# Mutating a nanobody against a putative pterin-4-alpha-carbinolamine dehydratase

The nanobody covers a patch of helices and loops on its target, a putative bacterial pterin-4-alpha-carbinolamine dehydratase. The helices offer leucines bordered by acidic and amide side chains, while a neighboring loop presents a valine and adjacent prolines.

Target sequence: MSTTAEQLSQKKCAPCEGGVPPLSAQEARDLVAQVEGWVISDDGKRIRREWTAKHFKAAMEFLNRVAELAEEDGHHPDLHLSGYRHVTIELTTHAIGGLSENDFILAAKINRLPIAIRG

Starting nanobody: ELQLVESGGGLVQAGGSLTVSCAASGFTFSTYTMGWSRQAPGKERELVAYILRGGITFYEDTVKGRFTISRDNAKNTLYLQMNSLKPEDTAMYYCARLDTSTNEFAYWGQGTQVTVSG

Predicted starting complex, target first:
Amino acid sequence: MSTTAEQLSQKKCAPCEGGVPPLSAQEARDLVAQVEGWVISDDGKRIRREWTAKHFKAAMEFLNRVAELAEEDGHHPDLHLSGYRHVTIELTTHAIGGLSENDFILAAKINRLPIAIRG
Amino acid sequence: ELQLVESGGGLVQAGGSLTVSCAASGFTFSTYTMGWSRQAPGKERELVAYILRGGITFYEDTVKGRFTISRDNAKNTLYLQMNSLKPEDTAMYYCARLDTSTNEFAYWGQGTQVTVSG
């Protein structure tokens, strides 16, 4: 039997149509515990994780890997690069105005991507 | 009218297997997190497994590896496959739906009795 964290990383994001409710606060809390480094926003509608890459090129390489993953799964995060190497990734499901399982599926997959950090 | 109807319970010997089912009606089954709870004689009801609308599952430690929760959204049915049953699993098993306004599981059925002998 696979752990919940393994289930997340193995699933593919599914289309999420408007008109269905977002995940509840309890569901989001249970899921965010499965994805290391991600935190739920104050309004409960987003999850976010931050990285400090080794340098600009490393940040860009990581963000391009995230982009490839997002295209494969059909679910697209907000990507932020600031201070030339500070990466913030935010996830939400706009069609429902909150969090869906897709946000946590992609978070789990992003956590498995390599990133070069300061030596 | 909202209904949850549990079935499939019975008497089984220790080490055996049993699947219980819950037929749901009166609400949009596919949009709710669903769960199984159990209540042994003299004990409080305890949630043993739950499954999100998209199929992600969570289990209590005492049943992890032995029980499998699943759902068929097209048939509005929730399942609990129980393997390697122990006398301690003897309980009334209840289907539950997560109420998003209270963040608590709610119950509408009479339950189905599982009795593990030996």
């Amino acid at each position: 039997m696979s752990t919940t964290a393994e289930q997340l990383s193995q699933k593919k994001c599914a289309p999420c149509e408007g008109g269905v409710p977002p995940l509840s606060a309890q569901e989001a809390r249970d899921l965010v515990a499965q994805v290391e480094g991600w935190v739920i926003s104050d309004d409960g509608k987003r999850i976010r994780r931050e990285w400090t890459a080794k340098h600009f090129k490393a940040a860009m390489e990581f963000l391009n890997r995230v982009a490839e993953l997002a295209e494969e799964d059909g679910h697209h995060p907000d990507l932020h690069l600031s201070g030339y190497r500070h990466v913030t990734i935010e996830l939400t499901t706009h069609a429902i105005g909150g969090l869906s399982e897709n946000d946590f599926i992609l978070a789990a997959k992003i956590n498995r991507l390599p990133i070069a950090i300061r030596g | 009218e909202l209904q949850l109807v549990e079935s499939g319970g019975g008497l089984v010997q220790a080490g055996g297997s049993l699947t219980v089912s819950c037929a749901a009606s009166g609400f949009t089954f596919s949009t709710y997190t669903m769960g199984w709870s159990r209540q042994a004689p003299g004990k409080e009801r305890e949630l043993v497994a739950y499954i999100l609308r998209g199929g992600i599952t969570f289990y209590e430690d005492t049943v992890k590896g032995r029980f499998t929760i699943s759902r068929d959204n097209a048939k509005n049915t929730l399942y609990l496959q129980m393997n390697s049953l122990k006398p301690e699993d003897t309980a009334m098993y209840y289907c539950a739906r997560l109420d998003t306004s209270t963040n608590e599981f709610a119950y509408w059925g009479q339950g189905t009795q599982v009795t593990v002998s030996g």

Every structure here, and every gain, loss or tie, is computed rather than measured. Residues are numbered sequentially along each chain, not by an antibody scheme. All mutations are in the nanobody's binding loops, CDR1 to CDR3, and each mutant is made from the running best and compared with it.

## p.Ser101Val

Q: Ser101 in CDR3 has no lasting contact with the target. What does p.Ser101Val do?

A: Computed binding is about level, and the starting design remains the running best. Valine also finds no stable partner, so its nonpolar surface probably goes unused.

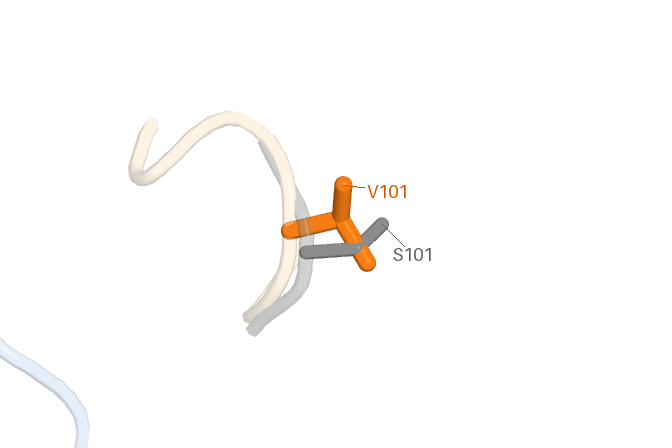
Close-up of p.Ser101Val, with the old side chain gray and the new one orange; target residues, blue in close-ups, are too distant to be drawn here. Only one of the repeated predictions is pictured each time, with dashes for its possible hydrogen bonds; the discussion ignores those that don't recur across predictions.

## p.Thr31Ile and p.Gly54Gln

Q: Thr31 in CDR1 grazes target Val20, and the backbone of Gly54 in CDR2 hydrogen-bonds to target Lys11 and Glu101. How do p.Thr31Ile and p.Gly54Gln fare together?

A: The mutant is a better predicted binder, and both mutations carry forward. Gln54 keeps the backbone bonds, rests against target Glu101 and adds a hydrogen bond to target Asn102. Ile31 only brushes target Val20 and Pro21. The contacts suggest a useful amide pairing, but neither mutation is tested alone.

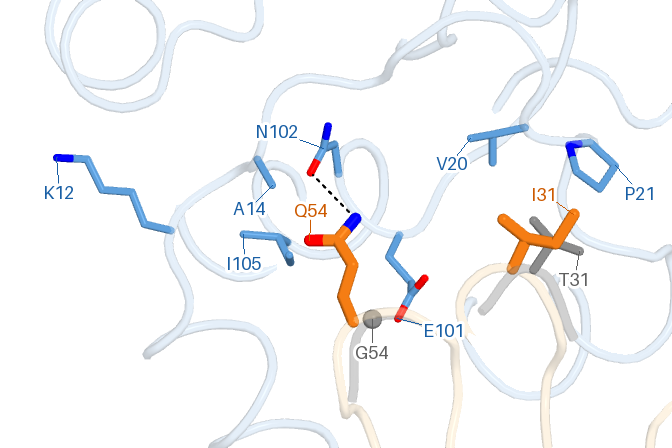
Close-up of p.Gly54Gln and p.Thr31Ile with target Val20, Pro21, Glu101 and Asn102.

## p.Gln54Tyr

Q: Gln54 adds side-chain contacts with target Glu101 and Asn102 to its backbone bonds. What happens with the aromatic ring of p.Gln54Tyr?

A: Computed binding goes down sharply, so Gln54 stays. Tyrosine preserves the backbone bonds and lies against target Glu101, but lacks the bond to Asn102. A flexible amide probably suits this polar spot better than a rigid ring.

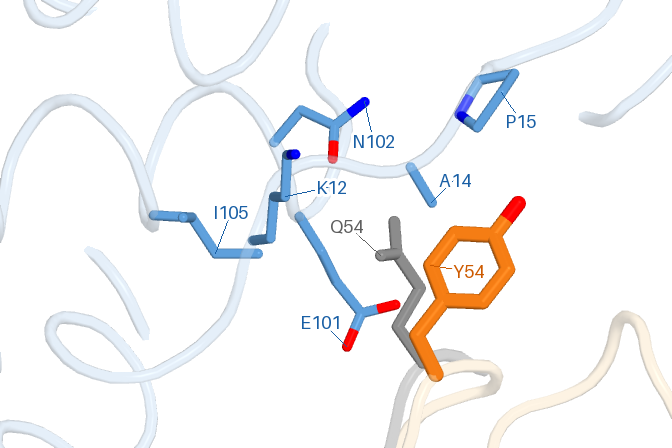
Close-up of p.Gln54Tyr with target Lys12, Glu101, Asn102 and Ile105.

## p.Thr57Leu and p.Phe58Trp

Q: In CDR2, Thr57 hydrogen-bonds to target Thr4 and Gln7 through its backbone, and to Gln7 through its hydroxyl. Phe58 nestles against target Thr4, Asp30, Leu31 and Gln34. What follows from p.Thr57Leu with p.Phe58Trp?

A: The calculation strongly disfavors the pair, and neither is kept. The model cannot place this mutant reliably, so its contacts are unknown. Losing the hydroxyl while enlarging adjacent side chains may spoil the fit against the helices.

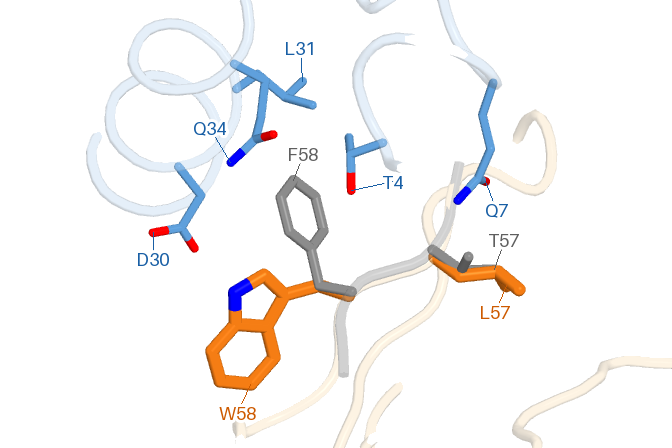
Close-up of p.Phe58Trp and p.Thr57Leu with target Thr4, Gln7, Asp30, Leu31 and Gln34.

## p.Tyr50Arg

Q: Tyr50 in CDR2 hydrogen-bonds to target Asp30. What does the positive charge of p.Tyr50Arg change?

A: The mutant scores about the same as the running best, which keeps Tyr50. Arginine forms a salt bridge with target Asp30, and binder Arg53 gains a backbone hydrogen bond to target Glu101. The cost of pulling charged groups out of water may offset these gains.

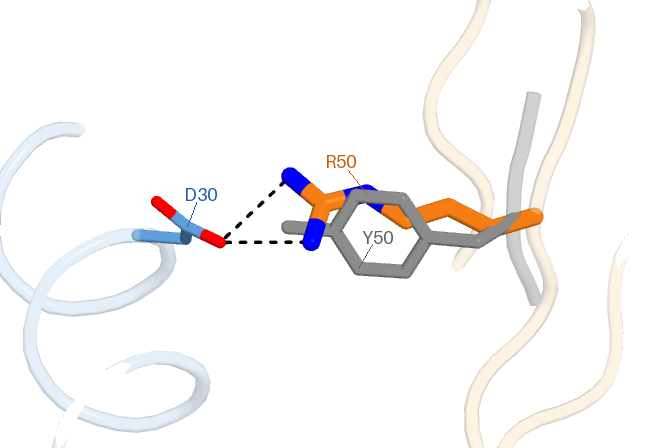
Close-up of p.Tyr50Arg with target Asp30.

## p.Arg53Asn

Q: Arg53 in CDR2 lies against target Val20, hydrogen-bonds to the backbone of Pro21 and forms a salt bridge with Glu27. How does p.Arg53Asn compare?

A: It is far less likely to bind, by the model, and Arg53 stays. No dependable binding arrangement emerges. Asparagine is neutral and probably too short to span the same partners.

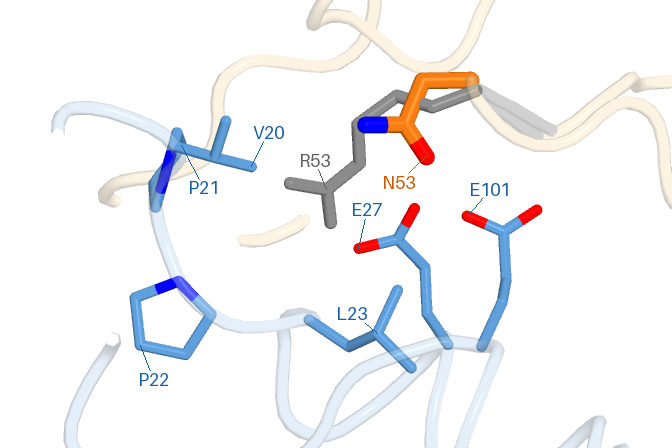
Close-up of p.Arg53Asn, laid onto the earlier design's pose, with target Val20, Pro21, Glu27 and Glu101.

## p.Ile31Trp and p.Ile56Leu

Q: Ile31 skims target Val20 and Pro21, while Ile56 in CDR2 fits against target Gln7, Leu8 and Lys11. What is the effect of p.Ile31Trp with p.Ile56Leu?

A: The mutant scores far below the running best and is dropped. Its position on the target is uncertain. The bulky tryptophan, leucine's different branching, or both could be responsible.

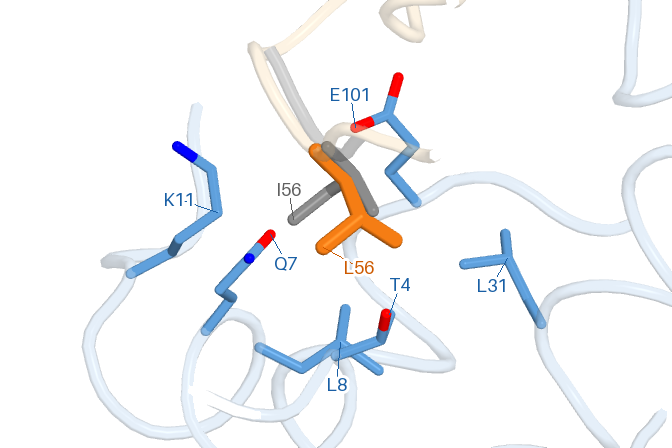
Close-up of p.Ile56Leu with target Gln7, Leu8 and Lys11.

## p.Tyr50Gln

Q: Tyr50 reaches target Asp30 with its hydroxyl. What happens when p.Tyr50Gln offers an amide instead?

A: This is a much poorer predicted binder, so Tyr50 remains. The model finds no trustworthy placement. Since tyrosine and arginine both serve here, glutamine may simply lack the reach to bond with the aspartate.

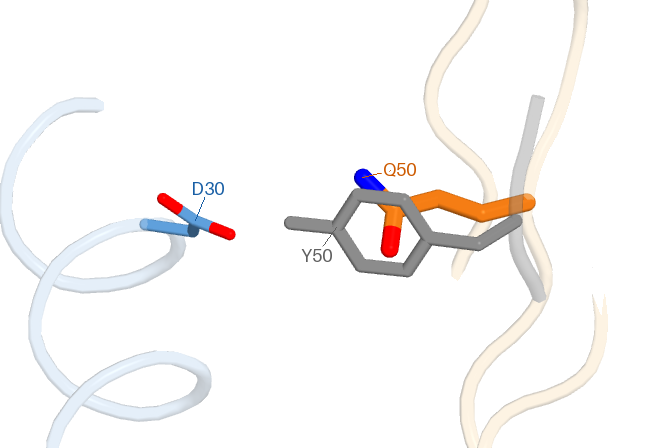
Close-up of p.Tyr50Gln with target Asp30.

## p.Thr100Tyr

Q: Thr100 in CDR3 makes only glancing contact with target Ser24. How does p.Thr100Tyr fare?

A: Computed binding goes up, and Tyr100 joins the running best. It settles against target Pro21, although binder Asn103 loses a hydrogen bond to target Ser24. Aromatic rings often pair well with proline, which may outweigh the lost bond.

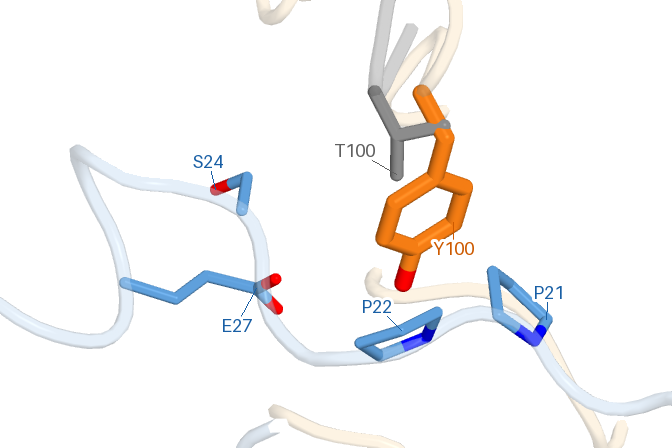
Close-up of p.Thr100Tyr with target Pro21, Pro22, Ser24 and Glu27.

## p.Ile56Leu

Q: Ile56 sits against target Gln7, Leu8 and Lys11. What does p.Ile56Leu, a swap between isomers, do alone?

A: It is strongly disfavored by the calculation, and Ile56 stays. Leucine meets the same residues, but binder Thr57 loses its backbone hydrogen bond to target Gln7. Moving the branch point may shift the neighboring backbone. This mutation could also account for the earlier loss alongside p.Ile31Trp.

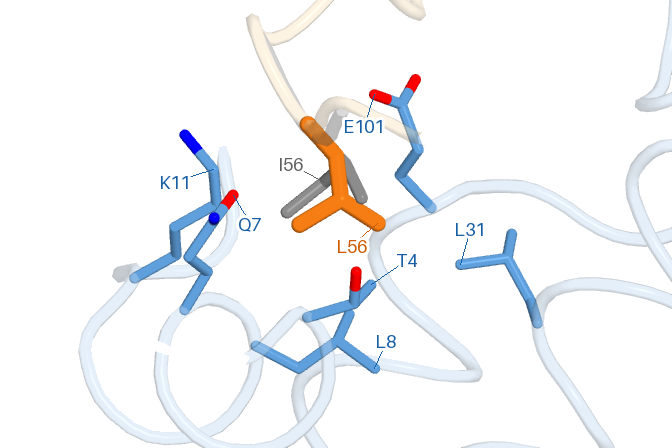
Close-up of p.Ile56Leu with target Thr4, Gln7, Leu8 and Lys11.

## p.Tyr50Ala and p.Asn103Asp

Q: Tyr50 bonds to target Asp30, and Asn103 in CDR3 lightly contacts target Ser24 and Gln26. What comes of p.Tyr50Ala with p.Asn103Asp?

A: By the model, the mutant is much less likely to bind, and it is set aside. Its contacts cannot be assigned with confidence. Alanine cannot replace tyrosine's hydrogen bond, and aspartate adds negative charge near an acidic patch, so either may contribute.

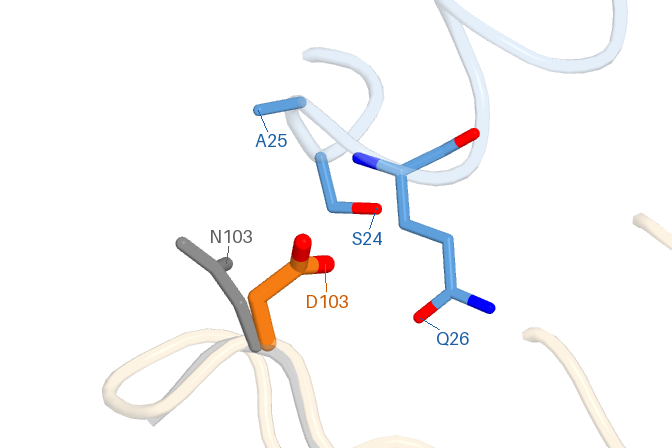
Close-up of p.Asn103Asp, laid onto the earlier design's pose, with target Ser24, Ala25 and Gln26.

## p.Asn103Gly

Q: Asn103 brushes target Ser24 and Gln26. What happens when p.Asn103Gly removes its side chain?

A: The mutant scores above the running best and replaces it. Gly103 retains only a faint contact with target Ser24, so the contacts do not explain the gain. Glycine might let CDR3 adopt a less strained shape.

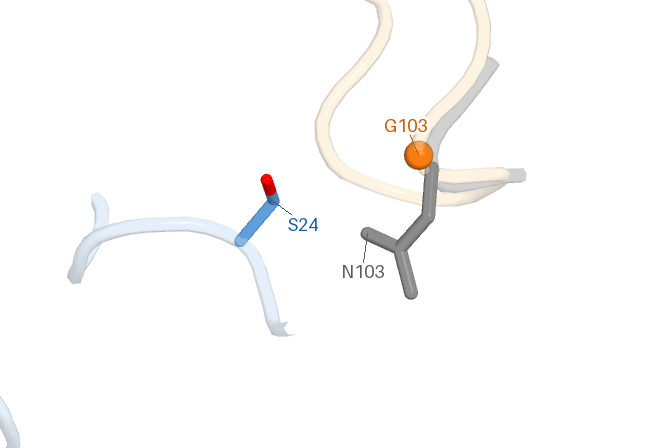
Close-up of p.Asn103Gly with target Ser24.

## p.Ser101Val alongside Tyr100 and Gly103

Q: Ser101 still has no regular partner on the target. How does p.Ser101Val behave in the altered CDR3?

A: The calculation again shows no clear preference, and Ser101 stays. Valine forms no persistent contact either, suggesting that this position lies outside the interface.

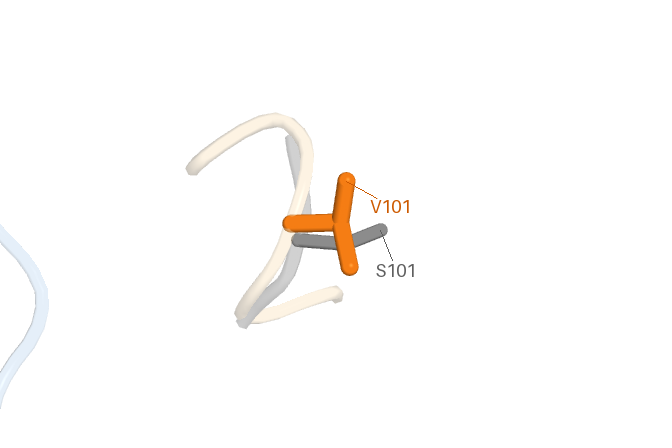
Close-up of p.Ser101Val, with no target residue near enough to be drawn.

## p.Gly55Ile and p.Thr57Asn

Q: Gly55 in CDR2 grazes target Gln7, Lys11 and Glu101, and Thr57 hydrogen-bonds to target Thr4 and Gln7. What do p.Gly55Ile and p.Thr57Asn do together?

A: Computed binding goes down steeply, and neither is kept. Ile55 only skims target Gln7 and Lys11, and Asn57 has loose contacts in place of threonine's bonds. Binder Gln54 loses its backbone bond to target Glu101, while binder Ile56 and Tyr59 lose their packing against target Gln7 and Met1, respectively. Such widespread losses suggest a displaced CDR2, though either mutation could be the cause.

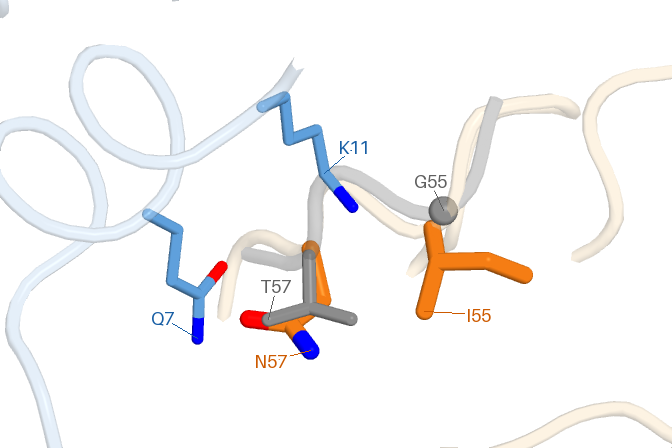
Close-up of p.Thr57Asn and p.Gly55Ile with target Gln7 and Lys11.

## p.Phe58Ser

Q: Phe58 lies among target Thr4, Asp30, Leu31 and Gln34. What is the result of p.Phe58Ser?

A: The mutant is a far poorer predicted binder, so Phe58 stays. Serine instead touches target Met1 and hydrogen-bonds to the backbone of Ser2. Binder Leu47 and Tyr50 also meet target Met1, and binder Ile56 trades target Gln7 for Ile105. Binder Leu52 loses target Leu31, and binder Thr57 loses its backbone bond to target Thr4. The ring probably seats CDR2 across the helices in a way that these new contacts cannot replace.

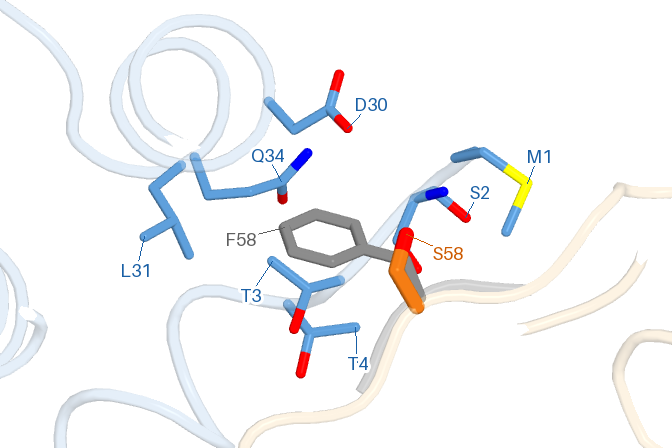
Close-up of p.Phe58Ser with target Met1, Ser2, Thr4, Asp30, Leu31 and Gln34.

## p.Thr57Leu

Q: Thr57 bonds to target Gln7 through its hydroxyl, and to Thr4 and Gln7 through its backbone. How does p.Thr57Leu fare alone?

A: It scores below the running best, which keeps Thr57. Leucine retains the backbone bonds and leans on target Gln7, but its side chain cannot hydrogen-bond. Binder Ile56 loses its packing against target Gln7, as does binder Phe58 against target Gln34. Threonine's compact shape and hydroxyl probably help align these neighbors. The larger drop with p.Phe58Trp, on an earlier design, hints that tryptophan adds its own cost.

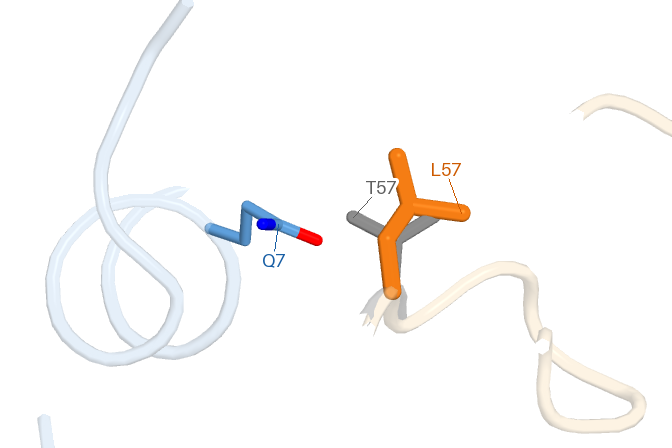
Close-up of p.Thr57Leu with target Gln7.

## p.Phe58Asn and p.Tyr100Ser

Q: Phe58 covers target Leu31 and its surroundings, and Tyr100 rests on target Pro21. What follows from p.Phe58Asn with p.Tyr100Ser?

A: The pair is heavily disfavored by the calculation, and both rings stay. Asn58 just reaches target Asp30, while Ser100 still contacts target Pro21. Binder Ile31 and Tyr32 close in on that proline, and binder Thr33 on target Glu27. However, binder Leu52 loses target Leu31, and binder Arg53 loses its bond to the proline's backbone. Given the result of p.Phe58Ser, removing Phe58 may be enough, but the two effects are not separated here.

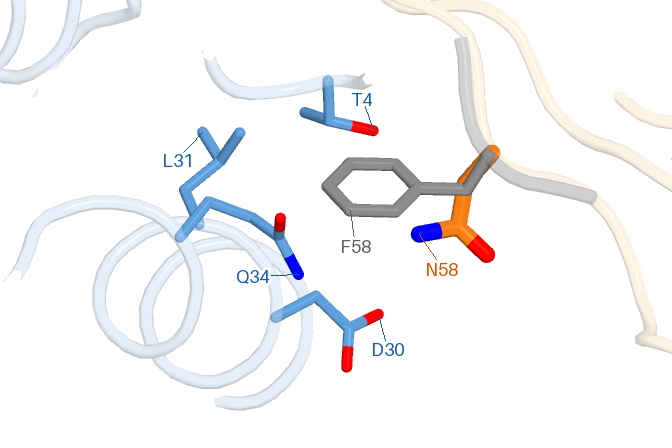
Close-up of p.Phe58Asn with target Thr4, Asp30, Leu31 and Gln34.

## p.Arg53Gly

Q: In the running best, Arg53 lies along target Val20 and bonds to the backbone of Pro21. What does p.Arg53Gly do?

A: The mutant scores far below the running best and is not kept. Glycine only grazes target Glu101, and binder Leu52 loses its contact with target Leu31. As with asparagine, lost reach is a likely cause. The earlier salt bridge to target Glu27 is already absent, so arginine seems valuable even without it.

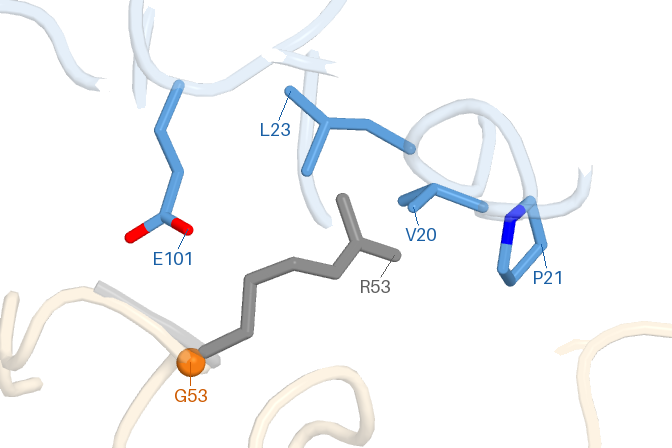
Close-up of p.Arg53Gly with target Val20, Pro21, Leu23 and Glu101.

## The resulting design

The best design overall carries p.Thr31Ile, p.Gly54Gln, p.Thr100Tyr and p.Asn103Gly. It is a far better predicted binder than the start, and its interface is modelled with confidence.

Final sequence: ELQLVESGGGLVQAGGSLTVSCAASGFTFSIYTMGWSRQAPGKERELVAYILRQGITFYEDTVKGRFTISRDNAKNTLYLQMNSLKPEDTAMYYCARLDYSTGEFAYWGQGTQVTVSG

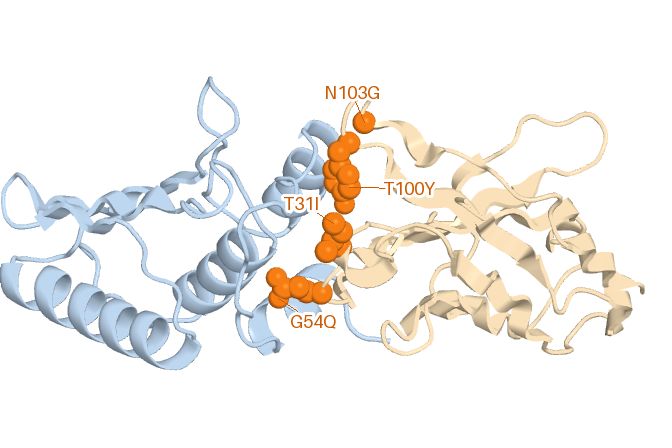
The whole final complex, with the target pale blue, the binder pale orange and the side chains that differ from the start as orange spheres.

## What this target wants from a binder

The predictions favor an interface carried by CDR2. Against the target's helices, they favor the branching of binder Ile56, the small hydroxyl-bearing Thr57 and the ring of Phe58, with binder Leu52 also resting on target Leu31. They favor long hydrogen-bond donors nearby: tyrosine or arginine at binder position 50 for target Asp30, arginine at 53 for the backbone of target Pro21, and probably glutamine at 54 for target Asn102. In CDR3, they favor tyrosine at 100 against target Pro21 and glycine at 103, with no preference between serine and valine at 101.

The predictions argue against shortening binder residues 50 or 53, placing tyrosine at 54, using leucine at 56 or 57, or putting a small polar residue at 58. Even a swap between isomers can be costly in this closely fitted loop.